# A nanobody interface with a PucR family transcriptional regulator

The starting design is a 115-residue nanobody that sits with all three of its complementarity-determining regions (CDRs) against a PucR family transcriptional regulator from Actinomycetes. The structures and binding outcomes described here are all computed predictions, with no experimental measurements behind them.

Target sequence: MTKDIIALTGKMPDAWSVVAGLLAGGPELRLRTAGEGAVLQLCDEGGRPLVSVESPVLVQVPGETVRLLGPEAATDGDGPVWWVEARASTAVPEAERLAGAFAGRLAGMLGGTVWPPGAGESVSV

Starting design: QLQLVESGGGLVQAGGSMRLSCAASRNSNILEVGWHRQAPGKQRELVAKIFLAEPTYADSVKGRFTISRDNTKNTVYLQMNSLKVEDTAVYYCAALDLDDIPEYWGQGTQVTVSS

Computed backbone of the complex, before any changes:
Amino acid sequence: MTKDIIALTGKMPDAWSVVAGLLAGGPELRLRTAGEGAVLQLCDEGGRPLVSVESPVLVQVPGETVRLLGPEAATDGDGPVWWVEARASTAVPEAERLAGAFAGRLAGMLGGTVWPPGAGESVSV
Amino acid sequence: QLQLVESGGGLVQAGGSMRLSCAASRNSNILEVGWHRQAPGKQRELVAKIFLAEPTYADSVKGRFTISRDNTKNTVYLQMNSLKVEDTAVYYCAALDLDDIPEYWGQGTQVTVSS
């Protein structure tokens, strides 16, 4: 089972921003690719998957984020937005916090918001 | 250590097509792979890349070039159609491997488009 958290960013996510955003969750965390290269997994030190990040997708249809996620997913303007989906394992209590923090960091770096509302505000200071 | 080997370059007439290949030396955790080019006297520029499964293209090549990846062969391809003289450059394969940061570059392959 997974919990979905979406970063909706104005700037295109680059590999370095995604990697830095995931590894900022702690020095014990590890990365690997999965899904024939289509998925980036954040894992614990023992290799247990915690968060899976899908390939970022450019959403160009106006209003599409609201249609898919509801009115709380409205973005500034009608311009295209990058959809970055992070799926948190429900088997690991910390996974949802890590996914939310990742999405919040990405939205901060690249300009944007996090769905569901409040998920990105769990970022540690 | 990851090694990237480009092939497929050469001479082609304007309007023609060419496919470049970039073979990786091993199975790896390649996060991003793509093609850059450098024309004489110009800065190296991104042509196309795949980040995870998402391709991205420079505006100058959109609709003419297609990047694709065959993970069973550890190979990425650049299909170049409707070639123009301004596409003449050395084309470099570059990859970001999770196991070997920083980014790795191939030696380059020359593409020459004649009018």
């Amino acid at each position: 089972m997974t919990k979905d958290i979406i970063a909706l960013t104005g700037k295109m996510p680059d590999a370095w921003s995604v990697v830095a955003g995931l590894l900022a969750g702690g020095p014990e965390l590890r990365l690997r690719t999965a899904g024939e290269g289509a998925v980036l997994q954040l894992c614990d030190e023992g290799g247990r998957p915690l968060v899976s990040v899908e390939s970022p997708v450019l959403v160009q249809v106006p209003g599409e984020t609201v249609r898919l996620l509801g009115p709380e997913a409205a973005t500034d303007g009608d311009g295209p937005v990058w959809w970055v989906e992070a799926r948190a394992s429900t088997a690991v209590p910390e996974a949802e916090r890590l996914a939310g923090a990742f999405a919040g960091r990405l939205a901060g770096m690249l300009g944007g918001t996090v769905w569901p509302p409040g998920a990105g505000e769990s970022v540690s200071v | 250590q990851l090694q990237l080997v480009e092939s497929g370059g050469g001479l082609v007439q304007a309007g023609g097509s060419m496919r470049l290949s970039c073979a990786a030396s091993r199975n790896s955790n390649i996060l991003e792979v793509g093609w850059h080019r450098q024309a004489p006297g110009k800065q190296r520029e991104l042509v196309a890349k795949i980040f995870l499964a998402e391709p991205t293209y420079a505006d100058s090549v959109k609709g003419r070039f297609t990047i694709s990846r065959d993970n069973t062969k550890n190979t990425v391809y650049l299909q170049m159609n409707s070639l123009k003289v301004e596409d003449t450059a050395v084309y470099y394969c570059a990859a970001l491997d999770l196991d070997d940061i920083p980014e790795y570059w191939g030696q380059g392959t020359q593409v020459t488009v004649s009018s």

Residues are numbered sequentially along each chain, without an antibody numbering scheme. In CDR1, N29 meets the target's strand residues R32 and T33, while the binder's L31 rests on target A15 and L40. In CDR2, residues 51 to 54 span a largely nonpolar target surface that includes helical A15 and V18, the strand from A38 to L40, P56 and W82. In CDR3, L96 and I101 lie against target W16, and L98 reaches the target's L31 and R32.

## CDR1 and the target's helix and strands

The first design combines N to F at position 29, I to T at position 30, L to D at position 31 and L to S at position 96. Originally, N29 touches target R32 and hydrogen-bonds to T33, which the binder's I30 only grazes. Binder L31 covers target A15 and L40, and L96 meets target W16.

The predicted effect on binding is strongly unfavorable. No reliable pose emerges, so the new contacts are unknown. Polar groups on formerly leucine-covered surfaces are a plausible cause, although no single substitution can be blamed.

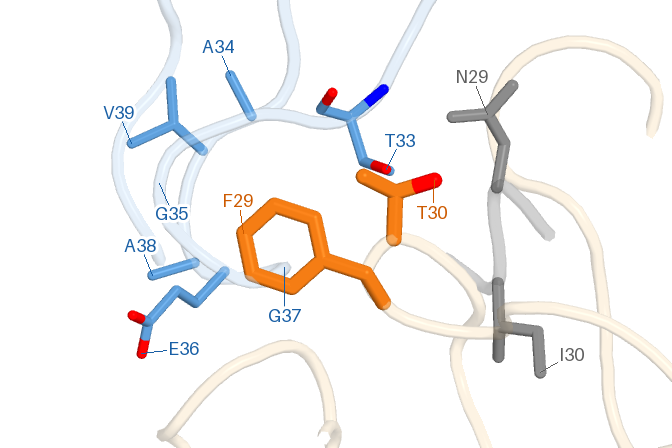
N to F at position 29 and I to T at position 30, overlaid on the earlier pose near target T33 to V39, with old side chains gray, new ones orange and target residues blue. Dashes in these pictures mark polar contacts in a single prediction; a bond that most other predictions lack is treated as absent in the text.

## The nonpolar contacts of CDR2 and CDR3

Returning to the starting sequence, the next design changes L to T at position 52, where leucine lies against target A38, V39, L40 and S55. If this substitution were made, binding would probably be compromised. Threonine keeps A38 and hydrogen-bonds to S55 but loses V39 and L40. Binder E54 and T56 also part from target W82 and M12, respectively. The hydrogen bond apparently cannot repay the lost nonpolar contact.

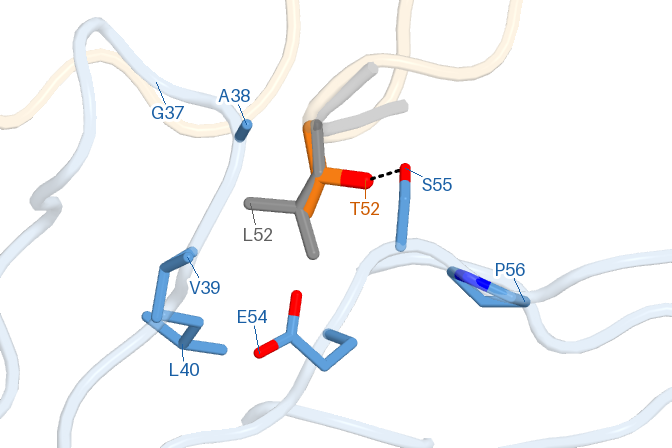
L to T at position 52, with target A38, V39, L40 and S55.

In CDR3, L to D at position 96 replaces a leucine resting on target W16. According to the structural model, this decreases binding. Aspartate still touches W16 and hydrogen-bonds to it, while binder L52 picks up target G37. The likely cost is stripping water from a charged group beside a mostly nonpolar ring.

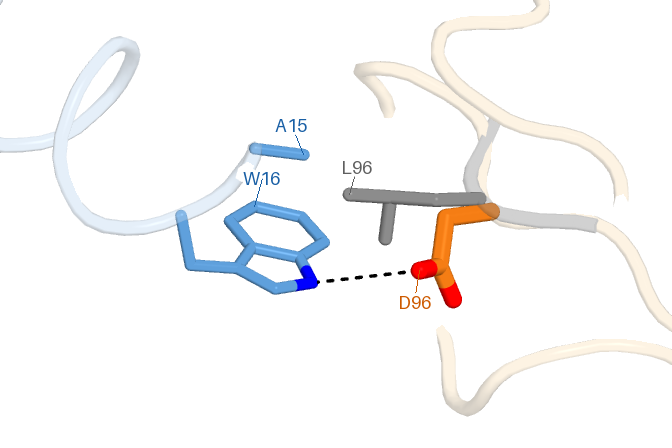
L to D at position 96, beside target A15 and W16.

F to L at position 51 removes a CDR2 aromatic ring that contacts target D14, A15, V18 and P56. The variant's predicted binding parallels that of the starting design, which remains the best so far. Leucine retains A15 and P56, and the binder's E54 now reaches P56 too. This suggests that neither aromaticity nor contact with D14 and V18 is essential.

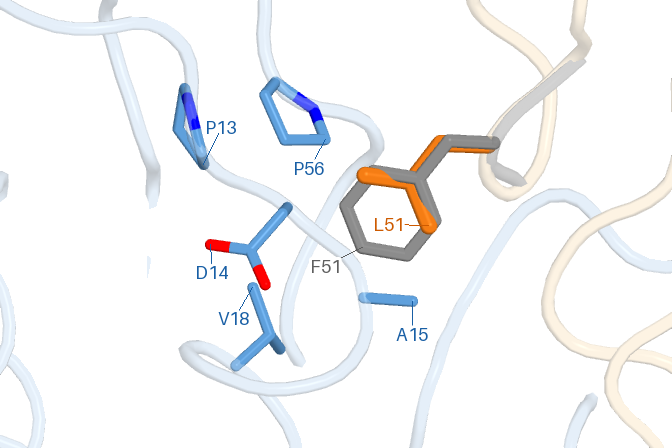
F to L at position 51, among target D14, A15, V18 and P56.

Further along CDR2, E to L at position 54 replaces a glutamate lying against target W82. This substitution is predicted to strengthen binding, and it is carried forward in the new best design so far. Leucine contacts both P56 and W82 of the target, although binder T56 loses target M12. The proline and tryptophan rings probably suit a hydrocarbon neighbor better than a carboxylate.

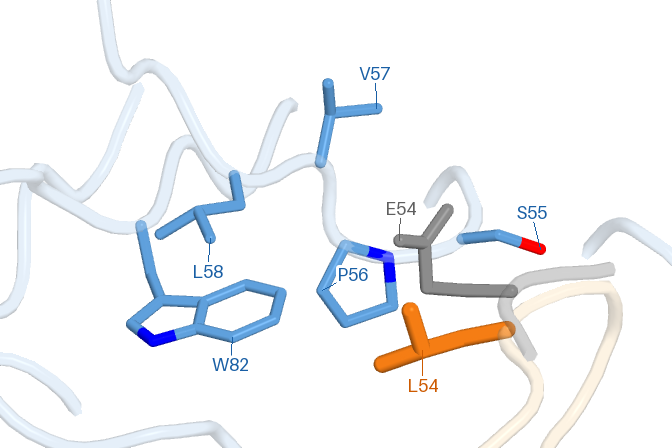
E to L at binder position 54, with target P56 and W82.

## The target segment from R32 to L40

With L54 in place, N to Y at position 29 alters the residue that touches target R32 and hydrogen-bonds to the T33 backbone. The computed effect on binding is unfavorable. Tyrosine stays against R32, but the hydrogen bond disappears. A short polar side chain seems better placed to reach this backbone than a hydroxyl at the far end of a ring.

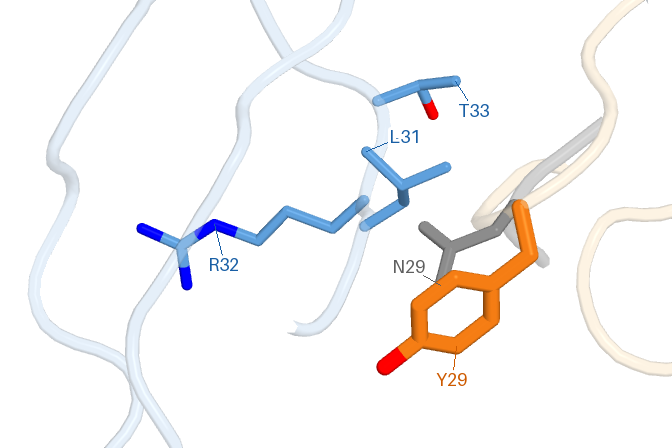
N to Y at position 29, beside target L31, R32 and T33.

A to R at position 53 lengthens a CDR2 residue that touches target A38 and forms a backbone hydrogen bond with S55. If this change were made, binding would probably be about the same, and alanine is retained. Arginine reproduces the same contacts, presumably because a backbone bond asks little of the side chain and the added length finds no steady partner.

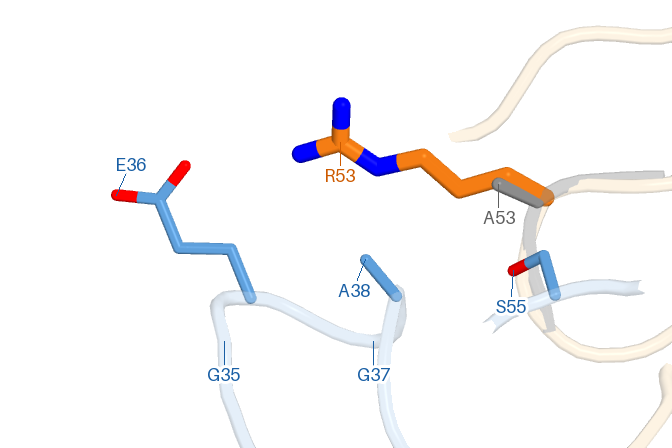
A to R at position 53, near target G35 to A38 and S55.

Another design joins N to D at position 29, E to S at position 32, F to L at position 51 and L to A at position 54. Beforehand, N29 engages target R32 and T33, E32 brushes target A15, F51 covers target D14, A15, V18 and P56, and L54 meets target P56 and W82.

According to the model, binding decreases sharply, and the nanobody cannot be placed with confidence. Alanine is probably too short to replace leucine against P56 and W82, which might matter more when position 51 also shrinks, but these effects are not separated.

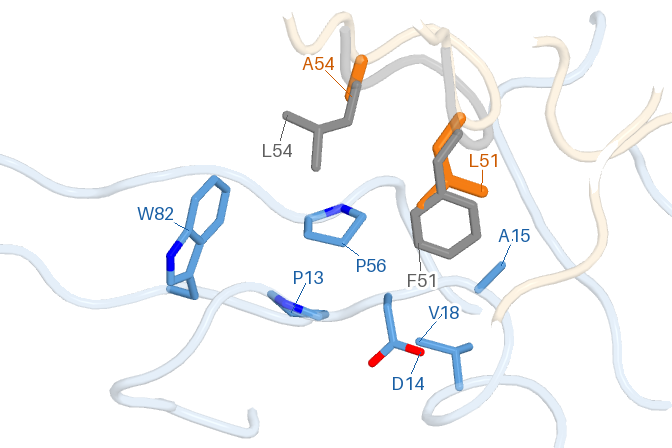
F to L at position 51 and L to A at position 54, overlaid on the earlier pose with target A15, V18, P56 and W82.

The next combination is F to V at position 51, L to T at position 52, A to G at position 53 and L to F at position 98. In the best design so far, F51 bridges the target's helix and P56, L52 contacts target A38, L40 and S55, A53 meets target A38 and S55, and L98 touches target L31 and R32.

In predicted binding, this variant falls far below the best design so far. It yields no dependable pose. Shrinking consecutive CDR2 residues may remove too much nonpolar surface, and glycine may loosen the loop, though the ring at position 98 could also contribute.

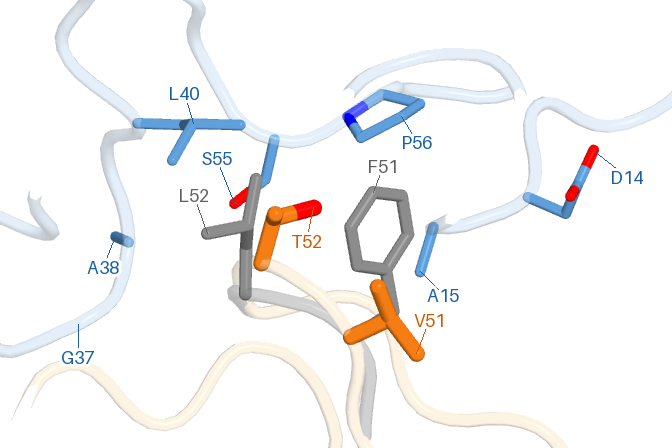
L to T at position 52 and F to V at position 51, overlaid on the earlier pose with target A15, A38, L40 and P56.

L to T at position 52 is then examined alone in the L54 background, where the original leucine touches target A38, L40 and S55. The substitution is predicted to weaken binding. Threonine again gains a hydrogen bond to S55 and gives up L40, supporting the inference that nonpolar reach toward this strand is worth more.

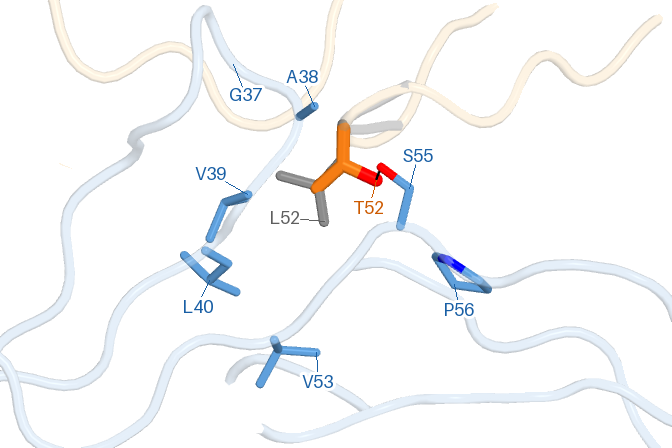
L to T at position 52 in the L54 background, with target A38, L40 and S55.

## The surface around target A15, L40 and P56

In CDR1, E to S at position 32 shortens a residue in only marginal contact with target A15. The predicted effect on binding is essentially null, and glutamate stays. Serine has no persistent target contact, and the nanobody adopts a different pose, so the similar outcome need not reflect an equivalent interface.

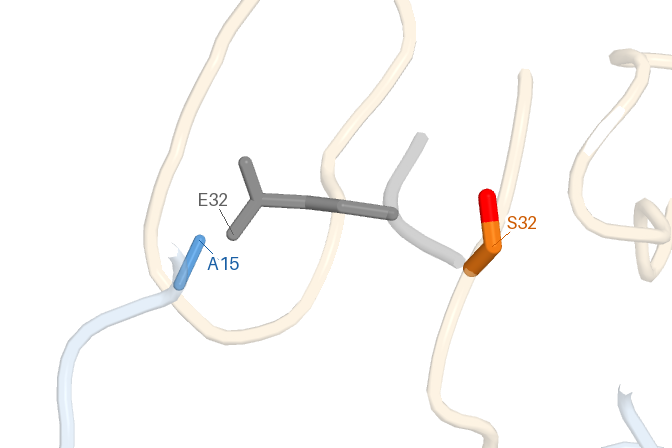
E to S at position 32, near target A15.

A further design makes L to I at position 52, L to Y at position 54, L to H at position 96 and L to I at position 98. Of these leucines, L52 touches target A38, L40 and S55, L54 touches target P56 and W82, and L98 touches target L31 and R32. L96 has no stable partner in this background.

If these substitutions were made, binding would probably be severely compromised. Both isoleucines keep the old contacts, with I52 adding target V39 and I98 adding target L40. Y54 keeps target W82 but trades P56 for M12, and H96 remains unengaged. These contacts do not explain so large a decline.

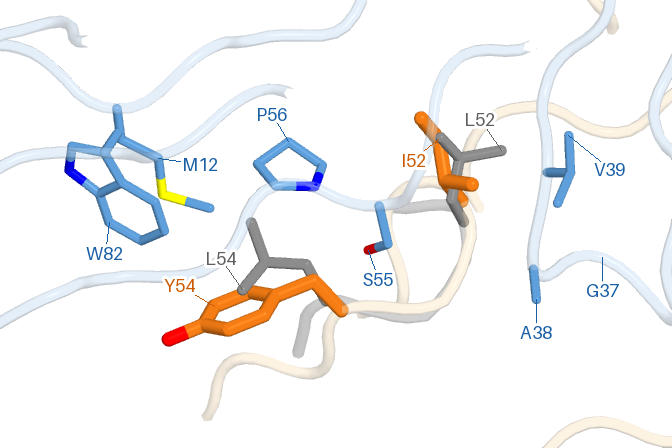
L to I at position 52 and L to Y at position 54, with target M12, A38, V39, P56 and W82.

L to N at position 52, A to E at position 53, L to W at position 54 and L to H at position 98 are next applied together. The original CDR2 residues cover target A38, L40, S55, P56 and W82, while L98 lies on target L31 and R32. The model indicates a large decrease in binding and offers no trustworthy pose. Added polarity against nonpolar surfaces may be responsible, as may the bulk of tryptophan.

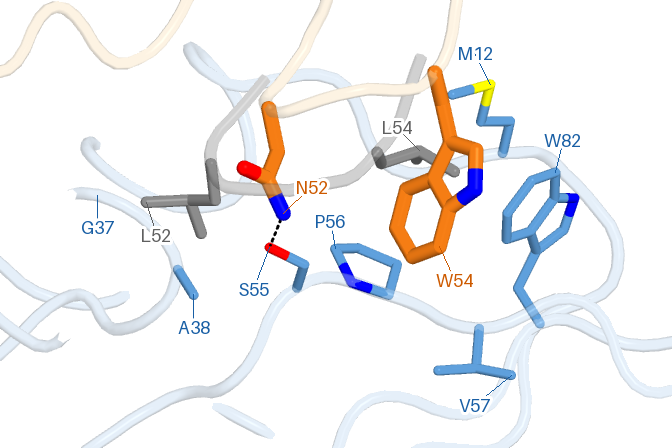
L to N at position 52 and L to W at position 54, overlaid on the earlier pose with target A38, S55, P56 and W82.

L to F at position 52 enlarges the side chain facing target A38, L40 and S55. The variant's modelled binding underperforms that of the best design so far. Phenylalanine additionally reaches the target's V18, V39, V53, E54 and P56. However, binder F51 and L54 both lose P56, F51 gains target P13, and L98 loses target R32. The ring appears to win its contacts at its neighbors' expense.

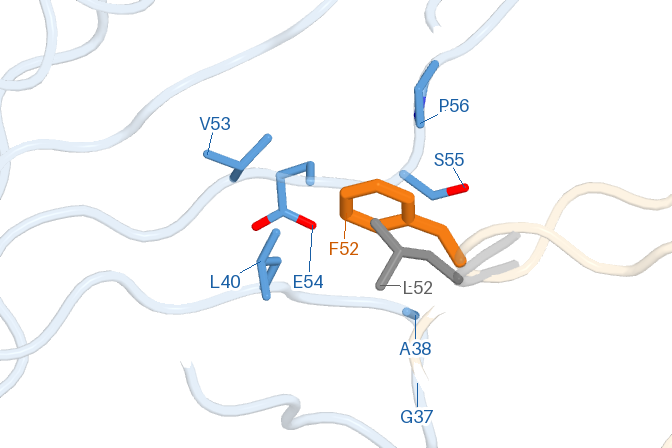
L to F at position 52, among target A38, L40 and V53 to P56.

Another design combines N to Y at position 29, I to V at position 30, L to F at position 52 and A to V at position 53. Beforehand, N29 touches target R32 and bonds to the backbone of T33, which binder I30 skims. L52 and A53 share target A38 and S55, with L52 also reaching L40.

Together, these substitutions are predicted to weaken binding greatly. Y29 touches target T33 without the hydrogen bond, V30 remains peripheral, and binder V53 loses target A38 and the backbone bond to S55. F52 spreads onto target P56 as F51 leaves it, while L98 gains target L40. The aromatic substitutions are each unfavorable alone, and their costs may accumulate.

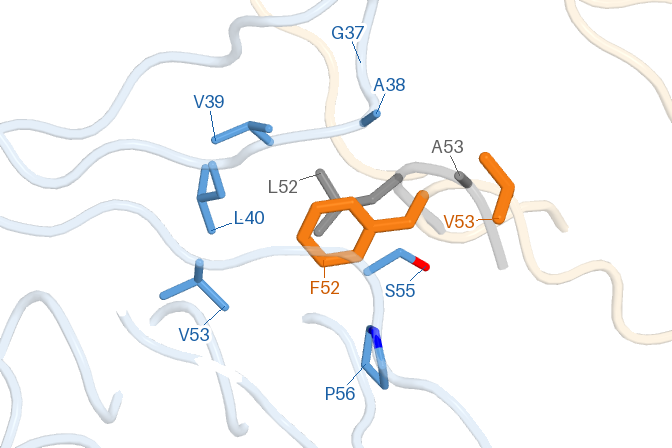
L to F at position 52 and A to V at position 53, with target A38, L40, S55 and P56.

F to I at position 51 replaces the ring against target D14, A15, V18 and P56. The expected effect on binding is unfavorable. Isoleucine makes only glancing contact with target M12, P13, A15 and S55, although binder T56 regains M12. Since leucine is tolerated here in the starting background, shape is the likely issue: branching next to the backbone may prevent a close fit against A15 and P56.

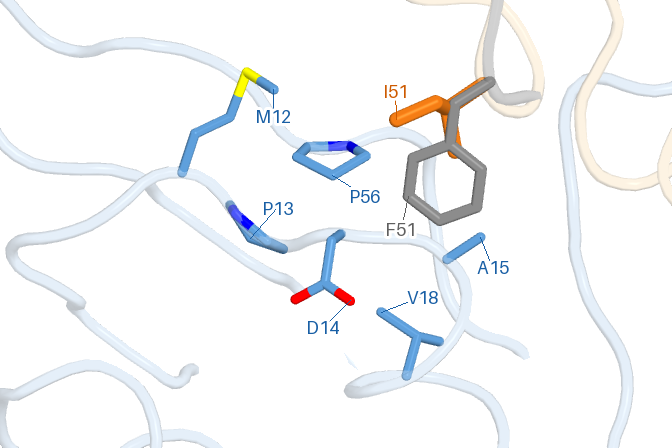
F to I at position 51, with target M12 to A15, V18 and P56.

## The target backbone from T33 to E36

N to D at position 29, A to R at position 53, P to I at position 55 and P to E at position 102 together alter every CDR. N29 touches target R32 and bonds to the T33 backbone, A53 engages target A38 and S55, and neither proline has lasting contact with the target.

If these substitutions were made, binding would probably be improved, and all are carried forward. D29 leaves R32 and settles against T33, hydrogen-bonding to its backbone and side chain. R53 preserves alanine's contacts and adds hydrogen bonds to the target backbone at G35 and E36. Binder L52 gains target V39, while framework N71 loses its hydrogen bond and contact with target E36.

The new polar contacts plausibly explain the gain, but arginine alone is neutral and the other substitutions are never isolated. Replacing the prolines could also matter by changing loop geometry.

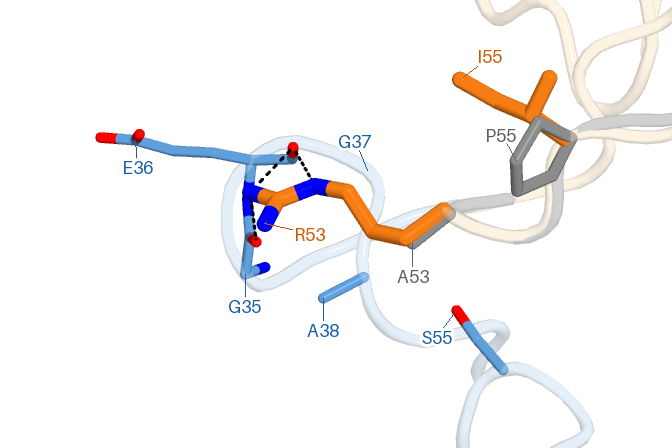
A to R at position 53 and P to I at position 55, with target G35, E36, A38 and S55.

## The interface as a whole

This last design is the best overall, with a confidently modelled interface and predicted binding far better than that of the start. It carries N to D at position 29, A to R at position 53, E to L at position 54, P to I at position 55 and P to E at position 102.

Final design: QLQLVESGGGLVQAGGSMRLSCAASRNSDILEVGWHRQAPGKQRELVAKIFLRLITYADSVKGRFTISRDNTKNTVYLQMNSLKVEDTAVYYCAALDLDDIEEYWGQGTQVTVSS

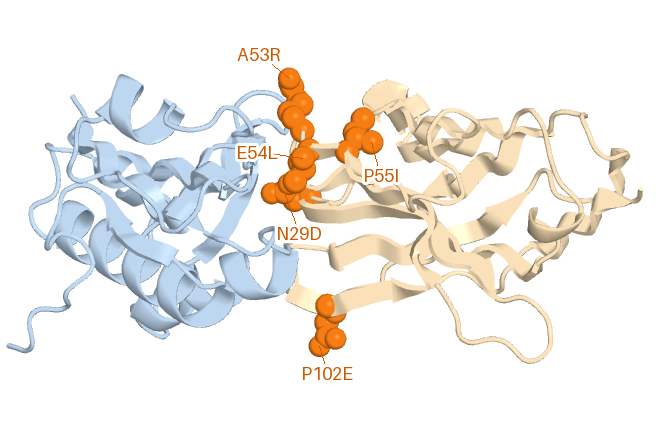
The final complex, with the target pale blue, the binder pale orange and side chains that differ from the start as orange spheres.

The predictions favor a nonpolar CDR2 core with closely matched shapes. Binder position 51 accepts phenylalanine or leucine against target A15 and P56. Position 52 prefers leucine, which reaches target L40 without displacing its neighbors. Leucine at position 54, against target P56 and W82, provides the only gain traceable to one substitution. Around this core, the best design keeps aliphatic residues at position 31 against target L40, at 96 and 101 against target W16, and at 98 against target L31 and R32.

Polar side chains are favored where the target offers its backbone: asparagine or aspartate at position 29 for T33 and, in the final combination, arginine at position 53 for G35 and E36. The predictions argue against tyrosine at 29, isoleucine at 51, threonine or phenylalanine at 52, aspartate at 96, and replacing several nonpolar contact residues at once. On this surface, an added contact or hydrogen bond appears useful only when the existing nonpolar fit survives.